# A minibinder against Glossina protein N-terminal glutamine amidohydrolase

Target, protein N-terminal glutamine amidohydrolase from Glossina: MSKFASKCDEENVWKLCEQVKKTRIDELNKCYAVFVSNEGRTVPLWRQKAGRGDDQVVIWDYHVFFMHNPSPNRCLVFDLDTTLPFPTYFHKYVTETFRSDLALRPEHHRFFRVISAETYLMEFSSDRRHMRRPDGSWIKPPPSYPPIQSNNN

Starting binder: MNVEELLKFLGLENVGGFLAKLVAAYLLERYNRYIEVGERLKKADPDDEEIQKEFRRAKEEFEENLESFKEYVEIMQELEKKQ

All structures and outcomes described here were computed, and none was measured in an experiment.

## Binder helix 2

The first candidate, L19S, scored far below the starting design. The binder's L19 had packed against target L16, but with serine there the complex could not be placed reliably. A small polar side chain probably left this hydrophobic patch poorly covered.

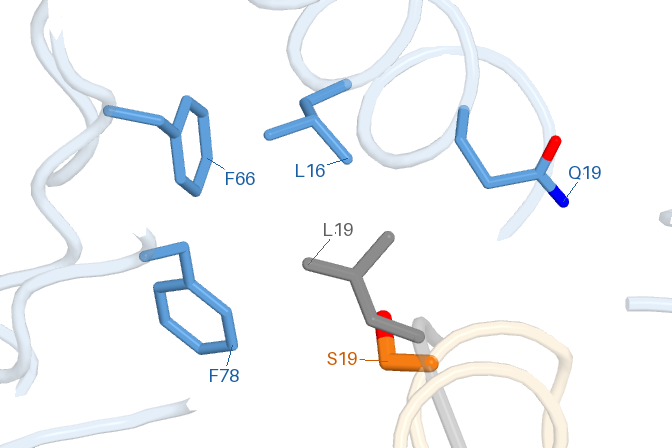
L19S, overlaid on the earlier pose near target L16, Q19, F66 and F78, with the old side chain gray, the new one orange and target residues blue. These views use one predicted model apiece and draw its polar contacts as dashes; a bond that most other predictions lack is treated as absent in the text.

A20K with R30E also scored far below the starting design. Neither alanine nor lysine at binder position 20 held a lasting contact. The binder's R30 had hydrogen-bonded to the backbone of target T82 and L84, despite the like charge of target K49 nearby, and glutamate lost these bonds. A carboxylate cannot donate to backbone carbonyls, a plausible cost, although the two mutations were not separated.

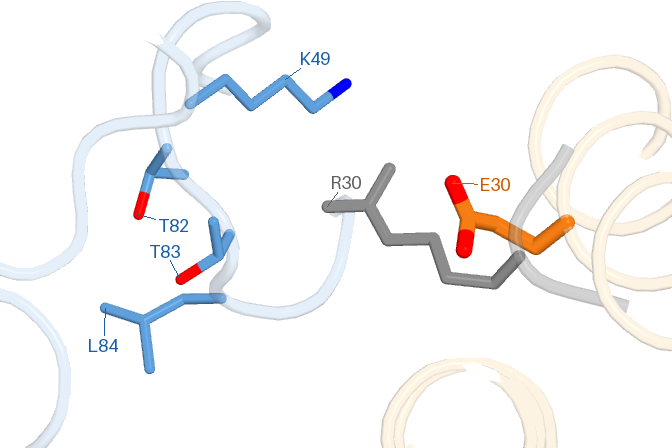
R30E beside target K49, T82, T83 and L84.

## Helix 3 and the target's proline loops

S68M scored above the starting design and became the best design so far. Serine had touched target P85 and hydrogen-bonded to the backbone of target P87. Methionine gave up that bond but reached across both P85 and Y89 of the target, while binder E71 gained a hydrogen bond to Y89. A long, flexible, nonpolar side chain apparently suited these ring surfaces.

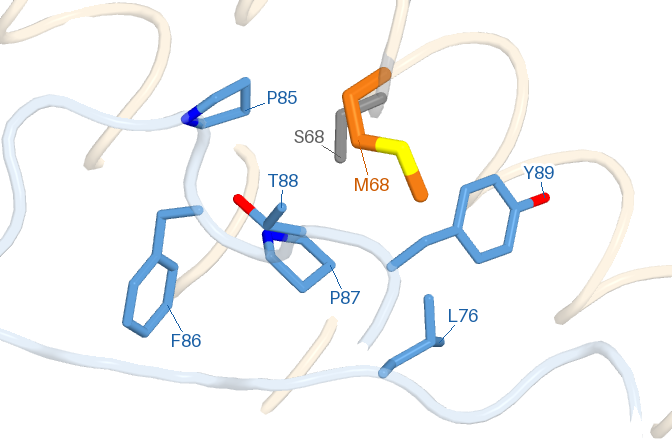
S68M among target L76, P85, F86, P87 and Y89.

The pairing of N65L and L79E scored far below the best design so far. Binder N65 had rested on target P85 and bonded to the backbone of target F86, and binder L79 had lain against target E27 and P70. Leucine cannot form asparagine's hydrogen bond, but the modelled pose was too uncertain to show which loss mattered.

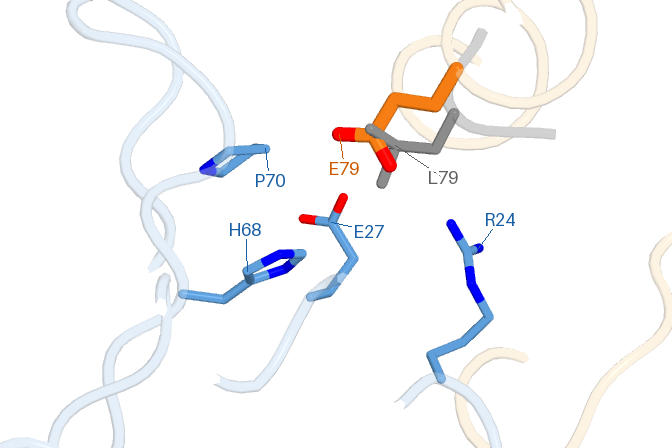
L79E, overlaid on the earlier pose near target R24, E27, H68 and P70.

On its own, L79E scored below the best design so far, by a smaller margin, suggesting that N65L had added to the previous drop. Glutamate kept the contact with target P70 and hydrogen-bonded to target S71, but no longer touched target E27, whose negative charge may have repelled it.

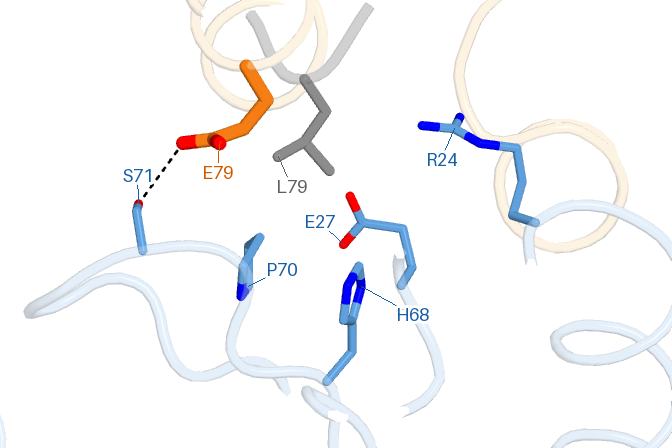
L79E beside target E27, P70 and S71.

Next came L19V with M68L, which scored far below the best design so far. Binder L19 had been touching target V20, and binder M68 had covered target P85 and Y89. Both replacements stayed hydrophobic but had less reach, so shape may have mattered. With no dependable pose, neither could be singled out.

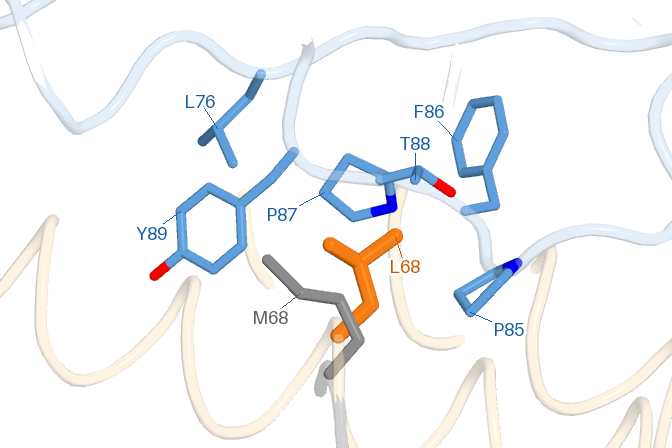
M68L, overlaid on the earlier pose near target P85, P87 and Y89.

## Polar edges and the surface around target F86

F18L with E61Y scored level with the best design so far and was not kept. At binder position 18, phenylalanine's packing on target Q19 gave way to a faint touch on target T23. Tyrosine at 61 retained glutamate's contact with target T83, added packing on target R47 and hydrogen-bonded to target Q56. The changes may have offset each other, or both mattered little.

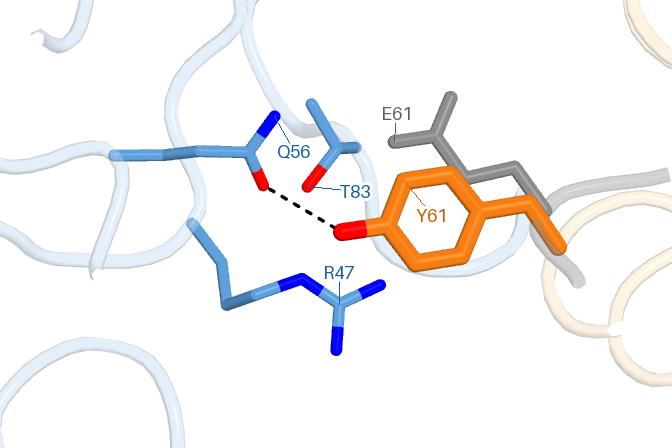
E61Y beside target R47, Q56 and T83.

A candidate combining A20E and Y26K scored above the best design so far and replaced it. Where alanine had made no stable contact, binder E20 formed a salt bridge with target R24, and binder M76 also settled against that arginine. Lysine at 26 kept tyrosine's packing on target F86, but lost target L80 and lay near the like-charged target K49. The salt bridge was an appealing explanation, though its contribution was not isolated.

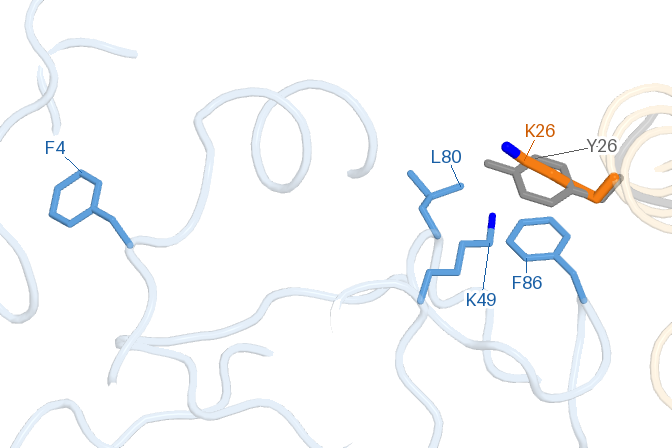
Y26K near target F4, K49, L80 and F86.

R30K scored below the best design so far. Lysine preserved the charge but made no persistent contact, losing arginine's hydrogen bonds to the backbone of target T82 and L84. Charge alone seemed insufficient without those bonds.

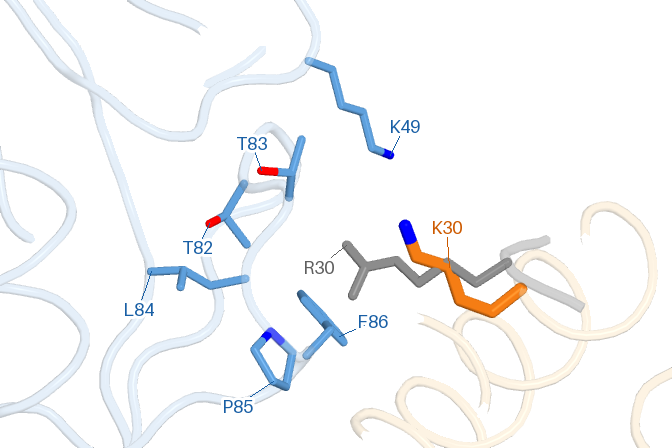
R30K beside target K49, T82, T83 and L84.

With V23S and E60R, the design scored above the best so far, and both mutations were carried forward. Valine had touched target F86 and P87, whereas serine touched only F86. Binder position 60 had no regular partner before or after. Elsewhere, binder L19 reached target F78, binder E61 bonded to target Q56, and binder R57 shifted its backbone hydrogen bond from target D54 to G53. A smaller residue at 23 may have let the helices settle differently, though R60 could have acted indirectly.

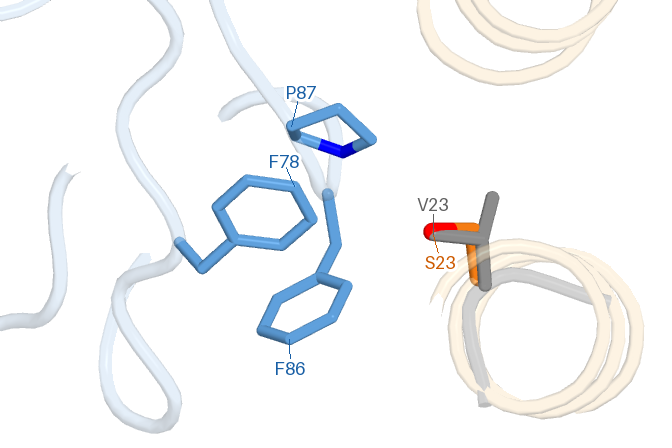
V23S facing target F78, F86 and P87.

K53L scored about even with the best design so far and was set aside. The binder lysine's salt bridge to target D54 dwindled to a glancing leucine contact, so this ion pair appeared dispensable.

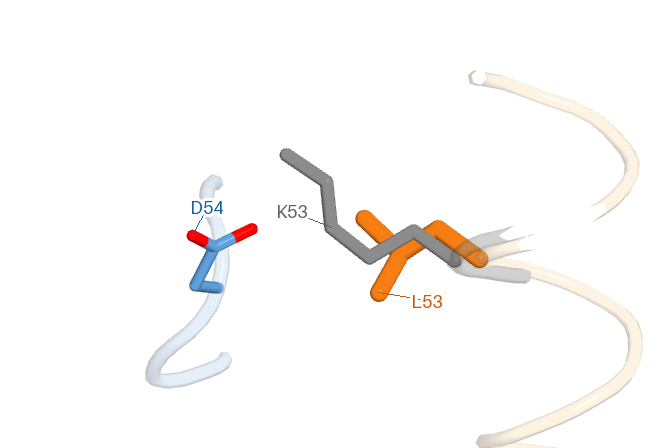
K53L beside target D54.

S23M together with E61N scored below the best design so far. Methionine extended serine's contact with target F86 to target F78 and P87. Asparagine lost glutamate's hydrogen bond to target Q56 and only grazed target R47 and T83, and the salt bridge between binder E64 and R47 disappeared. Wider packing at 23 thus came with losses farther along the interface.

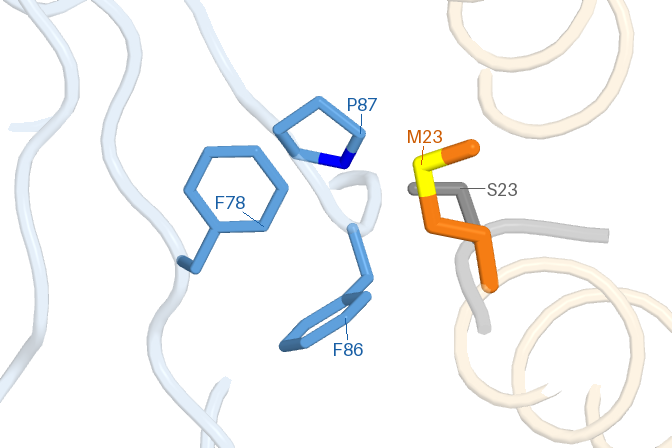
S23M facing target F78, F86 and P87.

The candidate bearing S23F and R57E scored far below the best design so far. Phenylalanine added target F78 to serine's contact with F86, but binder L19 and L22 lost their respective contacts with those rings, as if crowded out. Glutamate at 57 abandoned arginine's interactions with target G53, D54 and Q56, and D54 may have repelled it. Either mutation could have contributed.

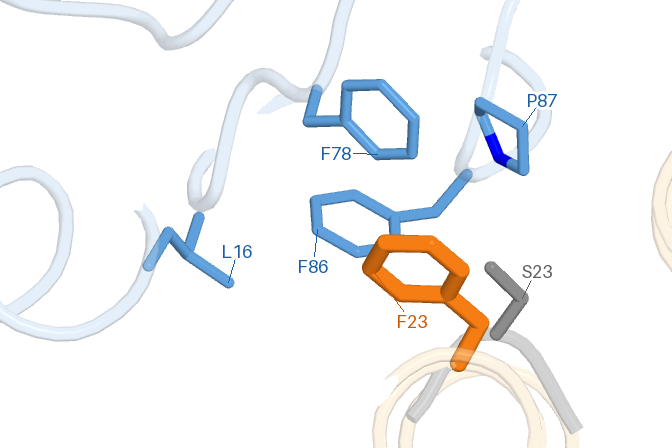
S23F near target L16, F78, F86 and P87.

S23I and M68S in combination scored below the best design so far. Isoleucine reached target F78 and P87 as well as F86, and binder L19 again lost F78. Serine at 68 recovered the bond to the target's P87 backbone but surrendered methionine's packing on target P85 and Y89. Reversing an earlier gain was a likely cost, possibly compounded by bulk at 23.

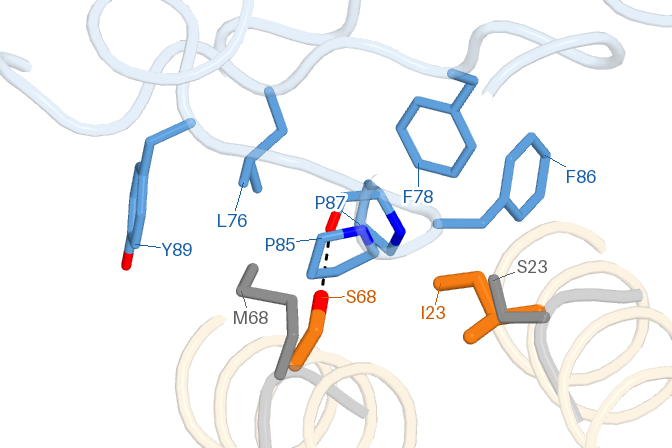
M68S and S23I near target F78, P85, F86, P87 and Y89.

## The two ends of the interface

L79R with E80N scored on a par with the best design so far and was not adopted. Arginine kept leucine's contact with target P70, bonded to its backbone and formed a salt bridge with target E27, but also lay against the positive target K30. Asparagine at 80 reduced a salt bridge with target R24 to a hydrogen bond. Gains and losses may have balanced.

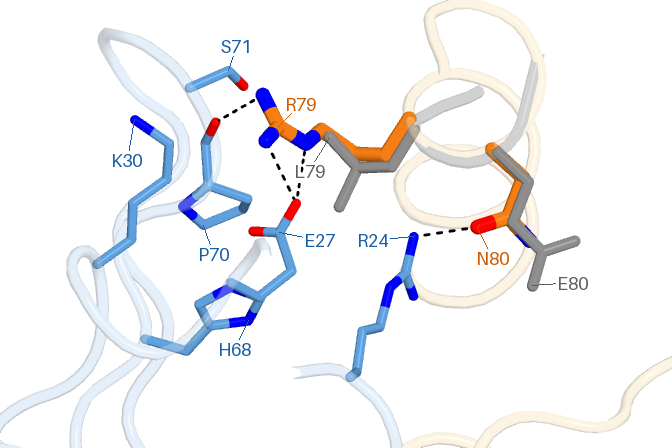
L79R and E80N near target R24, E27, K30 and P70.

R57L likewise scored level, leaving the best design so far in place. Leucine merely brushed target D54 and Q56, without arginine's salt bridge to D54 or its bond to the target's G53 backbone. Those interactions therefore seemed optional, and the earlier large drop more likely reflected the negative charge of E57, the bulk of F23, or both.

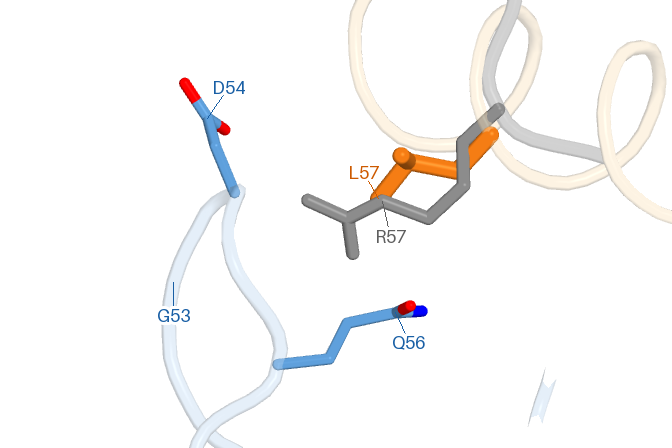
R57L beside target G53, D54 and Q56.

Tried alone, E61N scored much the same as the best design so far and was not retained. It exchanged glutamate's contacts with target Q56 and T83 for a hydrogen bond to target R47. This tolerance pointed to S23M as the likelier cause of the drop when the two were paired.

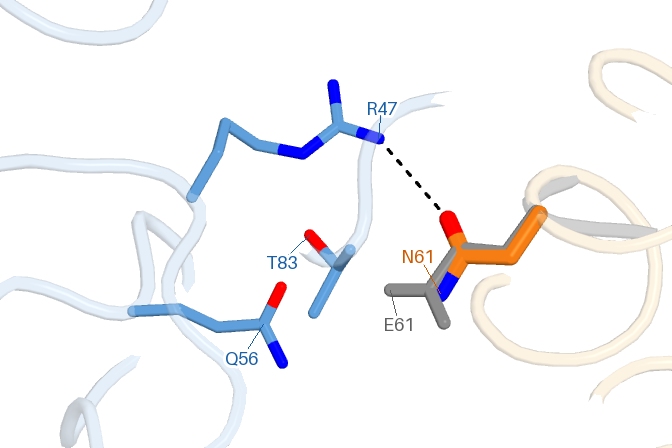
E61N beside target R47, Q56 and T83.

R30K, repeated in the newer background, scored even with the best design so far, which kept its arginine. This time lysine hydrogen-bonded to the backbone of target T83 and L84, standing in for arginine's bonds to T82 and L84. Lysine apparently sufficed when it could engage this loop.

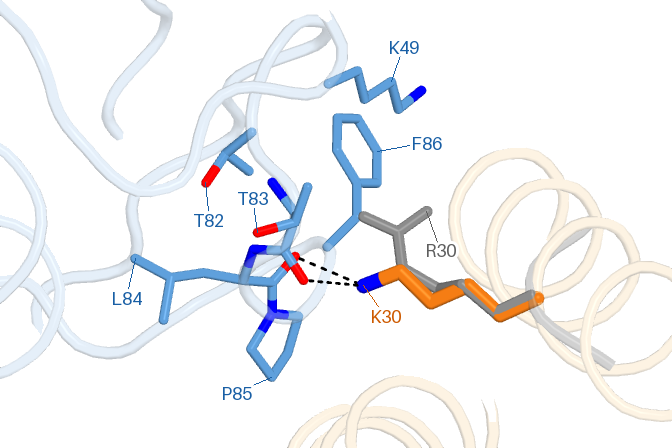
R30K near target K49, T82, T83 and L84.

I75F with M76Y scored below the best design so far. Phenylalanine kept isoleucine's contact with target R74 but traded target Y89 for P70. Tyrosine preserved methionine's packing on target R24 and H68 and added a hydrogen bond to H68. Meanwhile, binder E78 lost its salt bridge to R74 and binder L79 lost P70, suggesting that one or both rings displaced their neighbors.

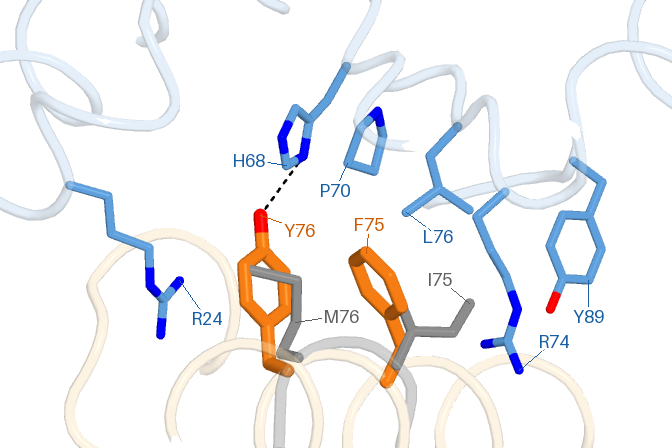
I75F and M76Y near target R24, H68, P70, R74 and Y89.

## What the target wants from a binder

The best design overall carried A20E, V23S, Y26K, E60R and S68M. It scored far above the starting design, and its interface was predicted with confidence.

Final binder: MNVEELLKFLGLENVGGFLEKLSAAKLLERYNRYIEVGERLKKADPDDEEIQKEFRRAKREFEENLEMFKEYVEIMQELEKKQ

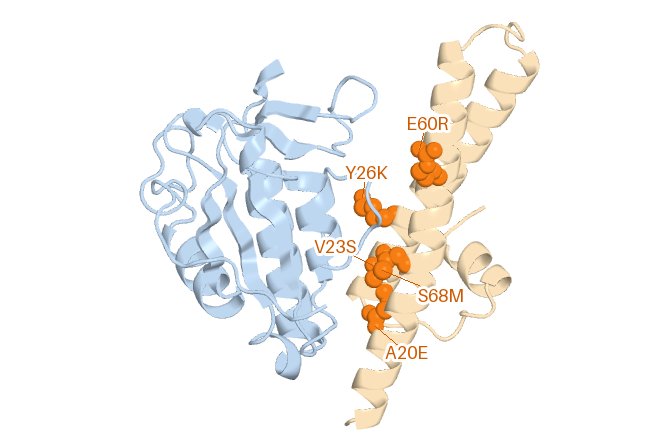
The final complex, with the target pale blue, the binder pale orange and side chains that differ from the start shown as orange spheres.

The predictions favored a hydrophobic center, with binder L19 against target V20 and F78, and binder M68 across target P85 and Y89. Binder L22 and Y72 also covered target F86, F78 and P87, but were never varied. Beside this center, a small residue at binder position 23 was preferred: every candidate that enlarged the serine scored lower, although each carried a second mutation.

Hydrogen bonds to the target's T82–F86 backbone also appeared important. Binder position 30 called for a long, positive donor, with arginine more dependable than lysine, and the results supported keeping binder N65. An acid at binder position 20, facing target R24, was favored in combination with K26. Binder positions 53, 57 and 61 tolerated neutral replacements despite losing their original polar contacts.

The predictions argued against serine at binder position 19 and glutamate at 79. Less directly, they discouraged shortening M68, placing acids at 30 or 57, and installing aromatic rings at both 75 and 76.